# Side-chain changes in a nanobody against a DUF971 domain-containing protein

The target is a DUF971 domain-containing protein from a Planctomycetaceae bacterium.

Target sequence: MQSPSNIKVHKQQRVLELIWSPDDISQLPFQYVRQHCRCAVCVDEFTGKQLLDPLTIPADLDLVDVALAGNYAMKFRWSDGHDSGLFTWDHLRQISQNSDHK

Starting nanobody, numbered sequentially along the chain: QVQLQESGGGLVMTGGSLRLSCAVSGRTFSVYEMAWFRQAPGKEREFVSGMLWLVGLTYSADSVKDRFTISRDKTKNTVYLQMNSLKPEDTAVYYCAASSRLRLLGIRRPSSYDYWGQGTQVTVSS

Here is the predicted structure of the unmutated complex.
């Protein structure tokens, strides 16, 4: 899956902006991205059940750090201390499309 | 196997602006992160601004985040540092750096970067 051409972090608005193309831009709240973490702490890897309770995610969650995982994914460190999630481009695309249906 | 060359340094008055460039050549597809560091006389190199190359995501040190902007031109394999509202304390040699290793989330230190340019002097006069 192809990466965004650009990613911007809007700390004041608490939004992650994914620019897939000039006409295809996703704006995802930090809380929304955080609740879709698929690491073993957040999702049971055997059953697929969400272990993370979305109500425990702070409304004022901040994005503290970012890194690439190769050329296929992002890692995030959140202000709640969570940093074990891996967000592939396909996963980010999927949650971007689901956000559009809200 | 990545070569970096800075340019654009010089003398500028307090309150002025300057744009640094860093030309990137060699095995550029292996670069994950680009950064600018600076070193004032008698000081250690300090992080200024950085970018995740593939996706253009940028971050800056708190001391410069409102005044300095890192950007890139992928077609020219060039990274820029736009420096506005310059102060005498911004006087330093500015270095372009690149990492071909995955950086662990955390503190950005010179040891995390594999390739370095030779530096360009920026002098901000009163």
């Amino acid at each position: 899956m192809q990466s965004p051409s650009n990613i911007k972090v809007h700390k004041q608005q608490r939004v992650l902006e994914l620019i897939w193309s000039p006409d295809d831009i996703s704006q995802l709240p930090f809380q929304y991205v955080r609740q879709h973490c698929r690491c073993a702490v957040c999702v049971d890897e055997f059953t697929g059940k969400q272990l993370l309770d979305p109500l425990t995610i702070p409304a004022d969650l901040d994005l503290v750090d970012v890194a690439l995982a190769g050329n296929y994914a992002m890692k995030f460190r959140w202000s709640d201390g969570h940093d074990s999630g891996l967000f592939t481009w396909d996963h980010l695309r999927q949650i971007s499309q689901n956000s559009d249906h809200k | 196997q990545v070569q970096l060359q800075e340019s654009g340094g010089g003398l500028v008055m307090t309150g002025g602006s300057l744009r640094l460039s860093c030309a990137v050549s060699g095995r550029t597809f292996s670069v994950y992160e680009m950064a600018w560091f600076r070193q004032a006389p008698g000081k250690e190199r300090e992080f200024v601004s950085g970018m995740l190359w593939l996706v253009g995501l940028t971050y800056s040190a708190d001391s410069v985040k409102d005044r300095f902007t890192i950007s890139r031109d992928k077609t020219k394999n060039t990274v820029y540092l736009q420096m506005n509202s310059l102060k005498p304390e911004d006087t330093a040699v500015y270095y372009c750096a690149a990492s071909s290793r995955l950086r662990l989330l955390g503190i950005r230190r010179p040891s995390s970067y594999d390739y370095w340019g030779q530096g360009t002097q920026v002098t901000v006069s009163s």

All structures and binding effects described here are computed predictions, and none has been measured.

## Y32F

With Y32F in CDR1, the mutant ranks far lower than the starting design, which serves as the reference. The tyrosine lies against G70 in a target loop, whereas the phenylalanine mutant has no reliably modelled binding mode. Only a hydroxyl is removed, and the known contact does not explain why that costs so much.

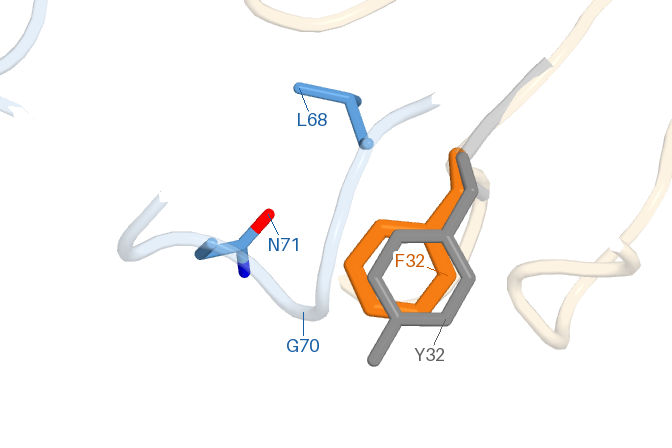
Y32F overlaid on the reference pose near target L68, G70 and N71, with the old side chain gray, the new one orange and target residues blue. In every panel, a dashed line is a polar contact in that particular model; some don't hold up in repeat predictions, and the text doesn't count them.

## Y32W

Predicted affinity falls steeply with Y32W. The contact with target G70 gives way to an uncertain placement of the whole nanobody. Since both a smaller and a larger aromatic group fare badly, this site may depend on tyrosine's particular shape and polar tip.

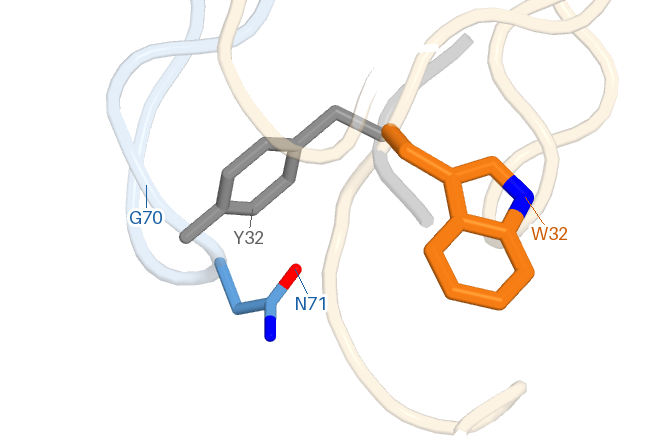
Y32W overlaid on the reference pose near target G70 and N71.

## F29L + L105E + R108G

The mutant F29L + L105E + R108G ranks far below the reference. F29 in CDR1 has no lasting target contact, but in CDR3, L105 rests on target D65, V66, A67, K75 and R77, and R108 forms a salt bridge with D65. The changes remove that bridge and put a carboxylate near the target's aspartate. Either could explain why no convincing complex emerges, although the three effects cannot be separated.

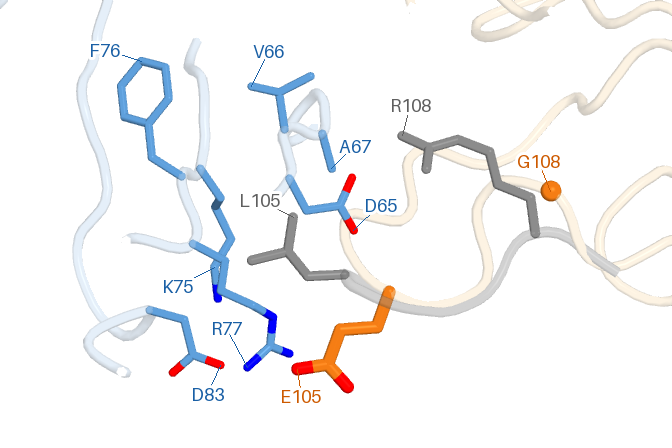
L105E and R108G overlaid on the reference pose near target D65, V66, A67, K75 and R77.

## F29Y + L105V + G106H

Combining F29Y + L105V + G106H causes a large fall in predicted affinity, and the binding mode becomes uncertain. Valine has less reach than leucine toward the target strands carrying A67 and K75. Histidine replaces a CDR3 glycine whose backbone hydrogen-bonds to target D65, and may crowd or stiffen the loop there. The CDR1 change could also contribute.

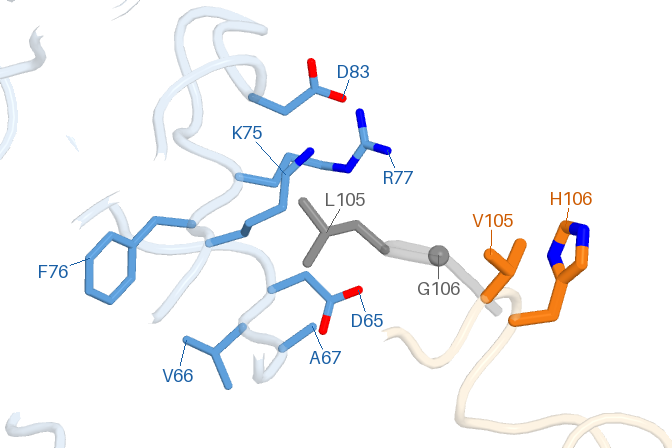
L105V and G106H overlaid on the reference pose near target D65, V66, A67, K75 and R77.

## F29L + G56S + R108E

F29L + G56S + R108E also ranks much lower. G56 in CDR2 only grazes target N6 and I7, while R108 pairs with target D65. The mutant has no dependable pose. Reversing the charge at 108 would turn attraction into repulsion, a plausible cause, but the two accompanying changes prevent a firm assignment.

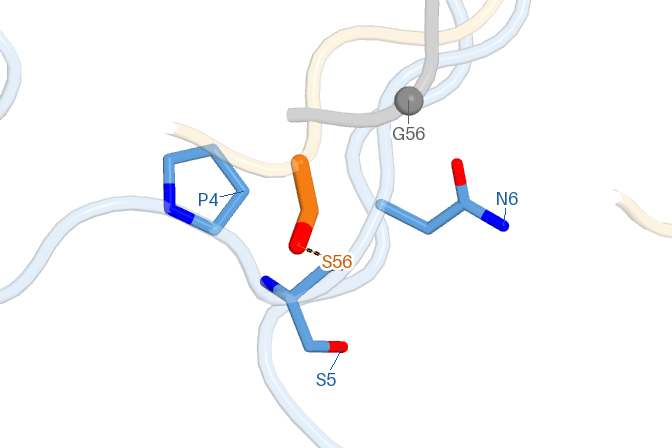
G56S near target P4, S5 and N6.

## Y59G

Predicted affinity falls sharply when Y59G removes a CDR2 side chain. The tyrosine ring covers target V66, and without it the nanobody cannot be placed with confidence. Glycine both removes nonpolar surface and loosens the backbone, so the cost may involve the shape of CDR2 as well as this contact.

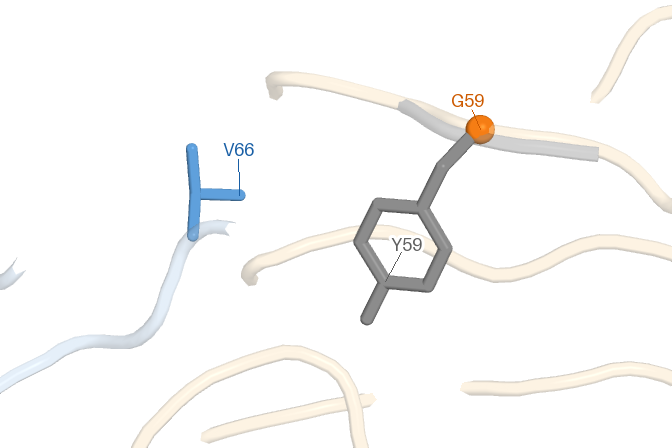
Y59G overlaid on the reference pose near target V66.

## L54Y + L105Y + G106E

The changes L54Y + L105Y + G106E give a mutant that ranks far lower. In the reference, L54 of CDR2 sits against target S3, N71 and W89, while L105 and G106 both meet target D65. No clear binding mode survives. Two bulkier rings may be hard to accommodate, and the glutamate may repel D65, but none of these is tested alone here.

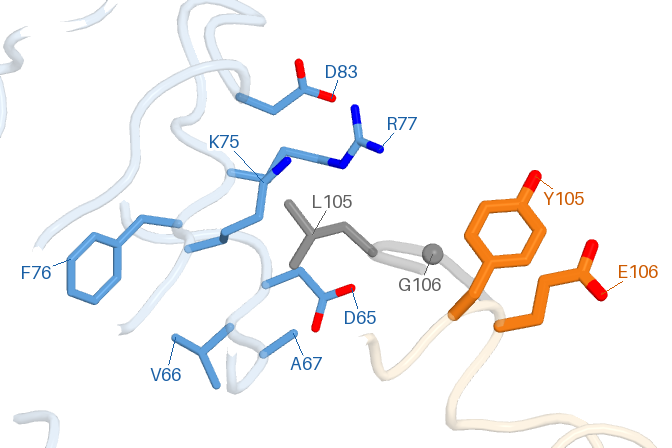
L105Y and G106E overlaid on the reference pose near target D65, V66, A67, K75 and R77.

## L102Y

L102Y in CDR3 ranks lower than the reference. The leucine touches target A69, at the end of a strand, whereas the tyrosine mutant's position on the target is unresolved. A long, rigid ring may fit poorly beside this small residue and the loop that follows it.

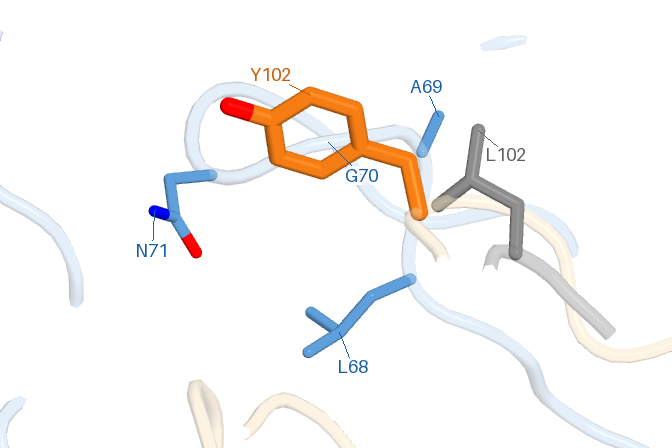
L102Y overlaid on the reference pose near target L68, A69, G70 and N71.

## V55N

With V55N in CDR2, predicted affinity falls by a wide margin. V55 makes a backbone-to-backbone hydrogen bond with target I7 and nestles against I7 and W89. Asparagine could in principle keep that bond, yet no trustworthy pose is found. The likely difficulty is placing a polar amide against two hydrophobic side chains.

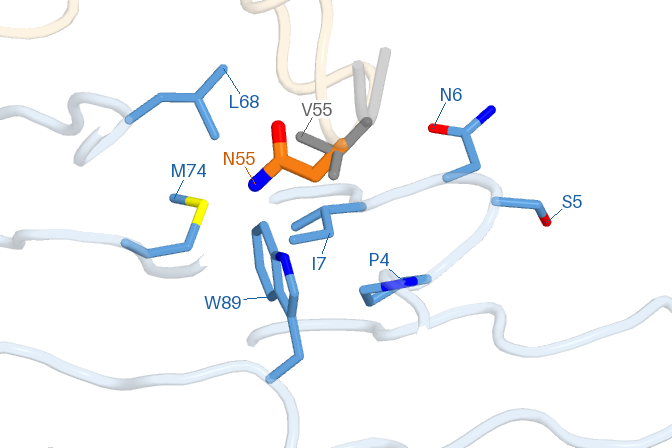
V55N overlaid on the reference pose near target I7, L68, M74 and W89.

## R103Y

Predicted affinity rises with R103Y in CDR3, and this mutant becomes the reference. The arginine forms a salt bridge with target D65 and a hydrogen bond to the backbone of target V66. Tyrosine gives up both, instead lying against target A69 and K75 and pairing its backbone with that of target L68. The nanobody's Y32 also gains contact with target N71. A closer fit along the strand appears to outweigh the lost charge pair.

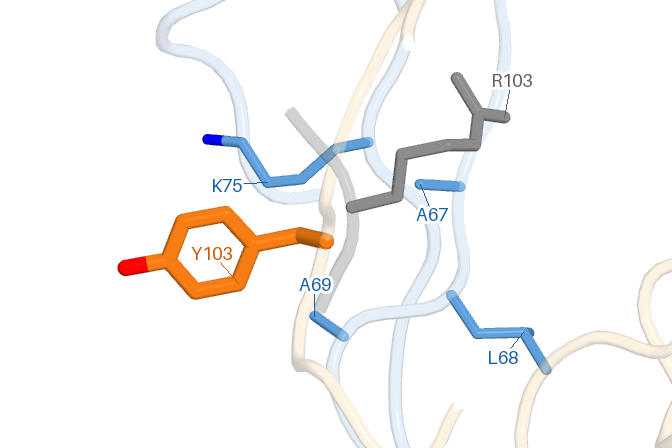
R103Y near target A67, L68, A69 and K75, with the earlier binder overlaid on the mutant's pose.

## Y103W

Y103W ranks lower than the new reference. Tryptophan still touches target A69 and K75 and extends to target L86, but the backbone bond to L68 disappears. The nanobody also loses contacts from Y32 to target N71 and from L52 to target M74. The larger ring seems to gain its reach by unsettling neighboring interactions.

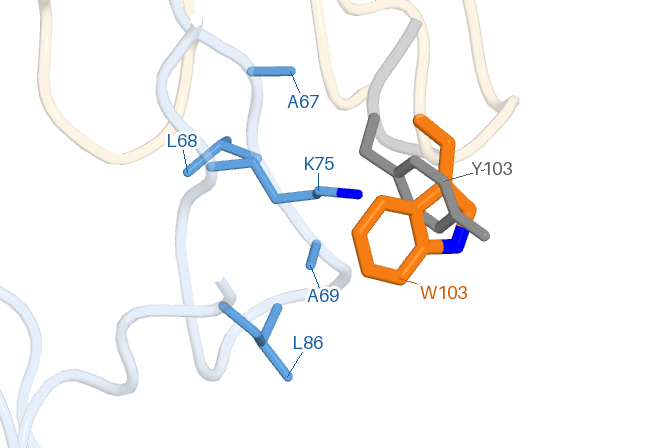
Y103W near target A67, L68, A69, K75 and L86.

## L102A + L104W + I107T

The CDR3 mutant L102A + L104W + I107T ranks higher, and all three changes pass into the reference. L104 only brushes target A67, but W104 spreads across target D65, V66, A67, K75, F76, R77 and D83. Position 102 is peripheral before and after, and neither residue at 107 holds a stable contact.

The nanobody's L105 gains backbone hydrogen bonds to target D65 and V66. Meanwhile, its Y32 leaves target N71, and its L52 leaves target V66 and A67. A broad ring should suit a strand surface lined by the aliphatic stems of lysine and arginine, though W104 cannot be credited separately from the other two changes.

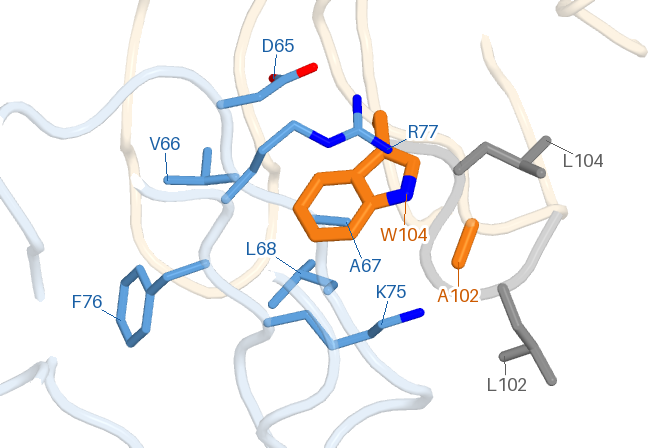
L104W and L102A near target D65, V66, A67, L68, K75, F76 and R77.

## L52D

L52D in CDR2 brings a severe fall in predicted affinity. Leucine sits against target L68 and M74, and the aspartate mutant yields no credible docked arrangement. Burying a carboxylate against these nonpolar residues would probably strip away its water without supplying a charged partner.

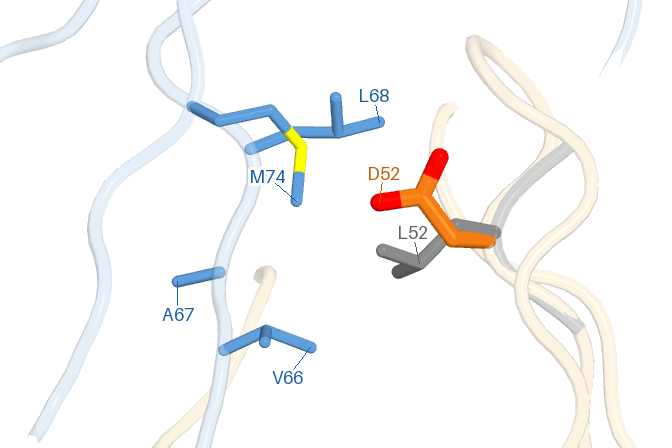
L52D overlaid on the reference pose near target V66, A67, L68 and M74.

## L52F

The mutant carrying L52F ranks lower. Phenylalanine keeps the contact with target L68 and adds V66 and A67, but no longer reaches M74. Together with the aspartate result, this suggests that the site needs both nonpolar character and a suitable shape, which the branched leucine supplies better than a flat ring.

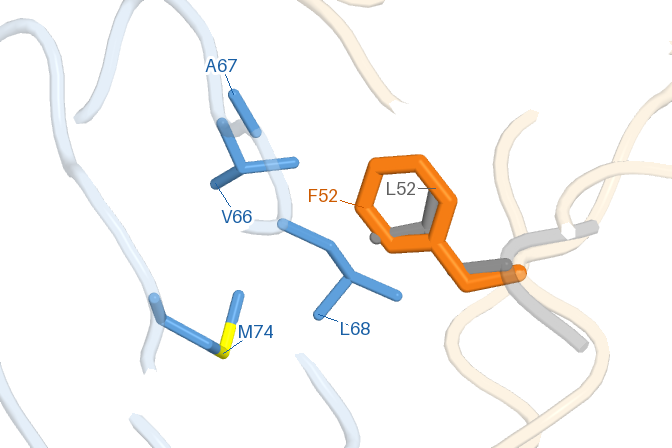
L52F near target V66, A67, L68 and M74.

## Y103N

Y103N leaves predicted affinity essentially unchanged, and the reference keeps its tyrosine. Since the three CDR3 changes were adopted, Y103 has only skimmed target V66 and A67, and asparagine does the same. A side chain that helped in one version of the loop can evidently matter little once its neighbor occupies the target surface.

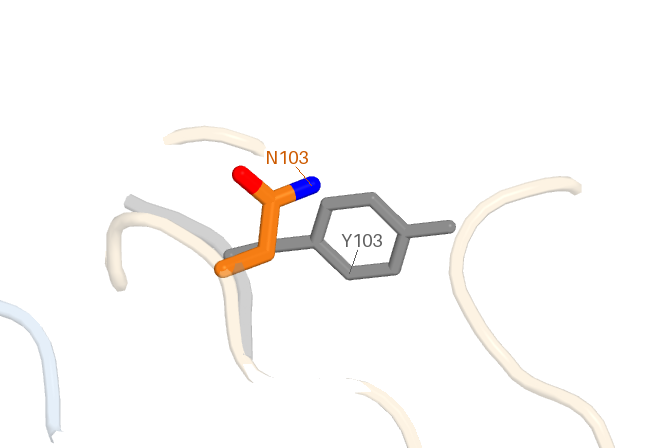
Y103N, with no target residue close enough to be drawn.

## L57F + W104F + L105F

With L57F + W104F + L105F, the mutant ranks far lower, and the nanobody shifts on the target. In CDR2, F57 keeps target V9 and V66 but loses I7. F104 retains only target K75 and D83 from the broad patch under tryptophan. F105 touches target D65 but lacks the leucine's V66 contact and both backbone hydrogen bonds. Three new phenyl rings may not fit together, and this mutant alone cannot show which is responsible.

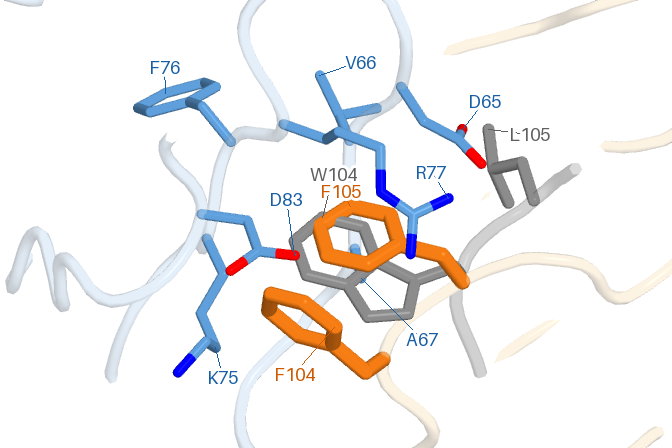
W104F and L105F near target D65, V66, A67, K75, F76, R77 and D83.

## G56I

Predicted affinity falls markedly with G56I in CDR2. Where glycine has only faint contact, isoleucine presses on target N6 and forms backbone hydrogen bonds with target S5 and I7. Its neighbors pay for this: V55 gains N6 but loses its own bond to I7, L54 leaves target S3, and L57 leaves target V9. The added side chain appears to force a less favorable alignment of CDR2 along the target strand.

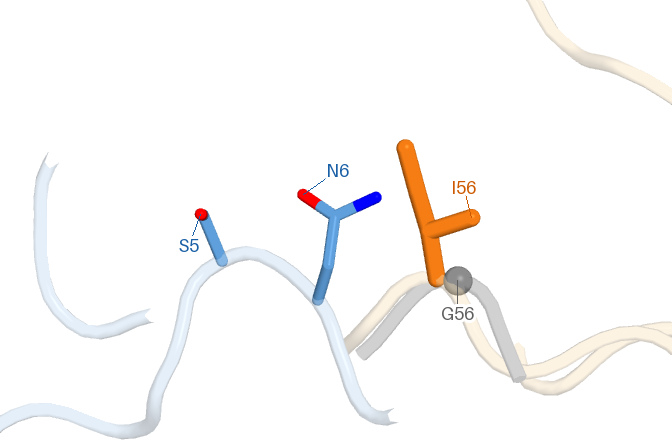
G56I near target S5 and N6.

## L54H

L54H ranks well below the reference, a large loss. Leucine fits among target S3, L68, N71 and W89, while histidine makes only glancing contact with target P4, S5 and N71. The more polar ring no longer meets L68 or W89, suggesting that hydrophobic packing is what this CDR2 position contributes.

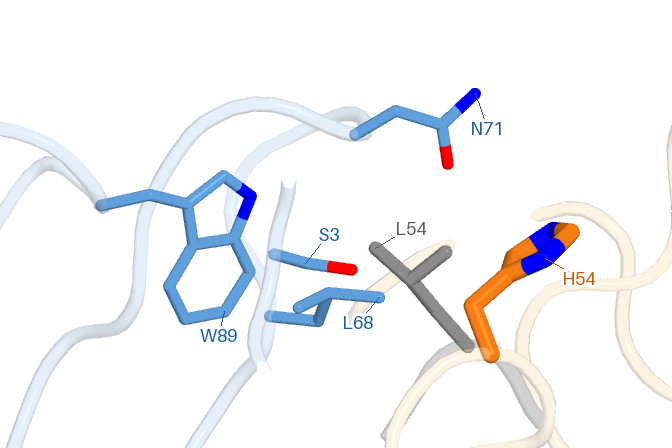
L54H near target S3, L68, N71 and W89.

## W104F

On its own, W104F ranks higher and becomes the reference. Phenylalanine covers the same target residues as tryptophan: D65, V66, A67, K75, F76, R77 and D83. The nanobody's Y32 gains target L68, and its L52 recovers target V66 and A67, although L105 loses its V66 contact and its backbone bonds to D65 and V66.

The smaller ring may fill the patch while letting CDR1 and CDR2 settle closer. This result also implies that the loss with L57F + W104F + L105F comes from the other two changes or from the combination.

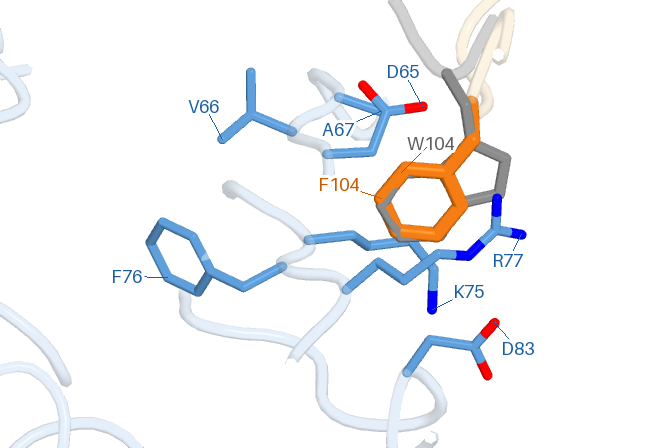
W104F near target D65, V66, A67, K75, F76, R77 and D83.

## The resulting design

The best design carries L102A + R103Y + L104F + I107T relative to the start. It ranks far higher than the starting nanobody, and its interface is predicted with confidence.

Final sequence: QVQLQESGGGLVMTGGSLRLSCAVSGRTFSVYEMAWFRQAPGKEREFVSGMLWLVGLTYSADSVKDRFTISRDKTKNTVYLQMNSLKPEDTAVYYCAASSRAYFLGTRRPSSYDYWGQGTQVTVSS

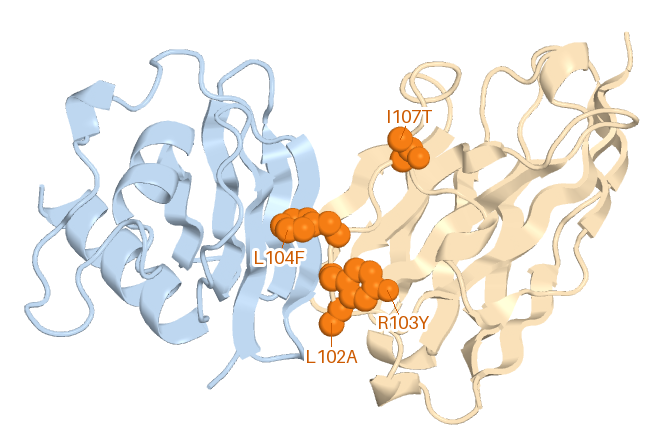
The whole final complex, with the target pale blue, the nanobody pale orange and the side chains that differ from the start as orange spheres.

## What the predictions favor

The predictions favor a nanobody that covers the target's strands with closely fitting nonpolar side chains. In CDR2, that means L52 against target V66, A67, L68 and M74, L54 against L68 and W89, V55 against I7 and W89, and L57 against I7, V9 and V66. Glycine at 56 appears to preserve the backbone bond from V55 to target I7, and framework R72 hydrogen-bonds to the backbone of target S5. CDR1 is best served by tyrosine at 32, beside target L68 and G70.

In CDR3, the favored arrangement puts an aromatic ring at 104 over target A67, K75, F76 and R77, with phenylalanine preferred to tryptophan. G106 and R108 engage target D65 through a backbone hydrogen bond and a salt bridge, although neither is tested alone. With that ring in place, position 103 can accept a small polar residue.

The changes to avoid are polar or charged groups at 52, 54 and 55, extra bulk at 52, 56 and 102, other aromatics at 32, and glycine at 59. Acidic residues near target D65 are suspect too, on evidence from combined changes only. Throughout, a new contact tends to be favored when the other loops can keep their fit.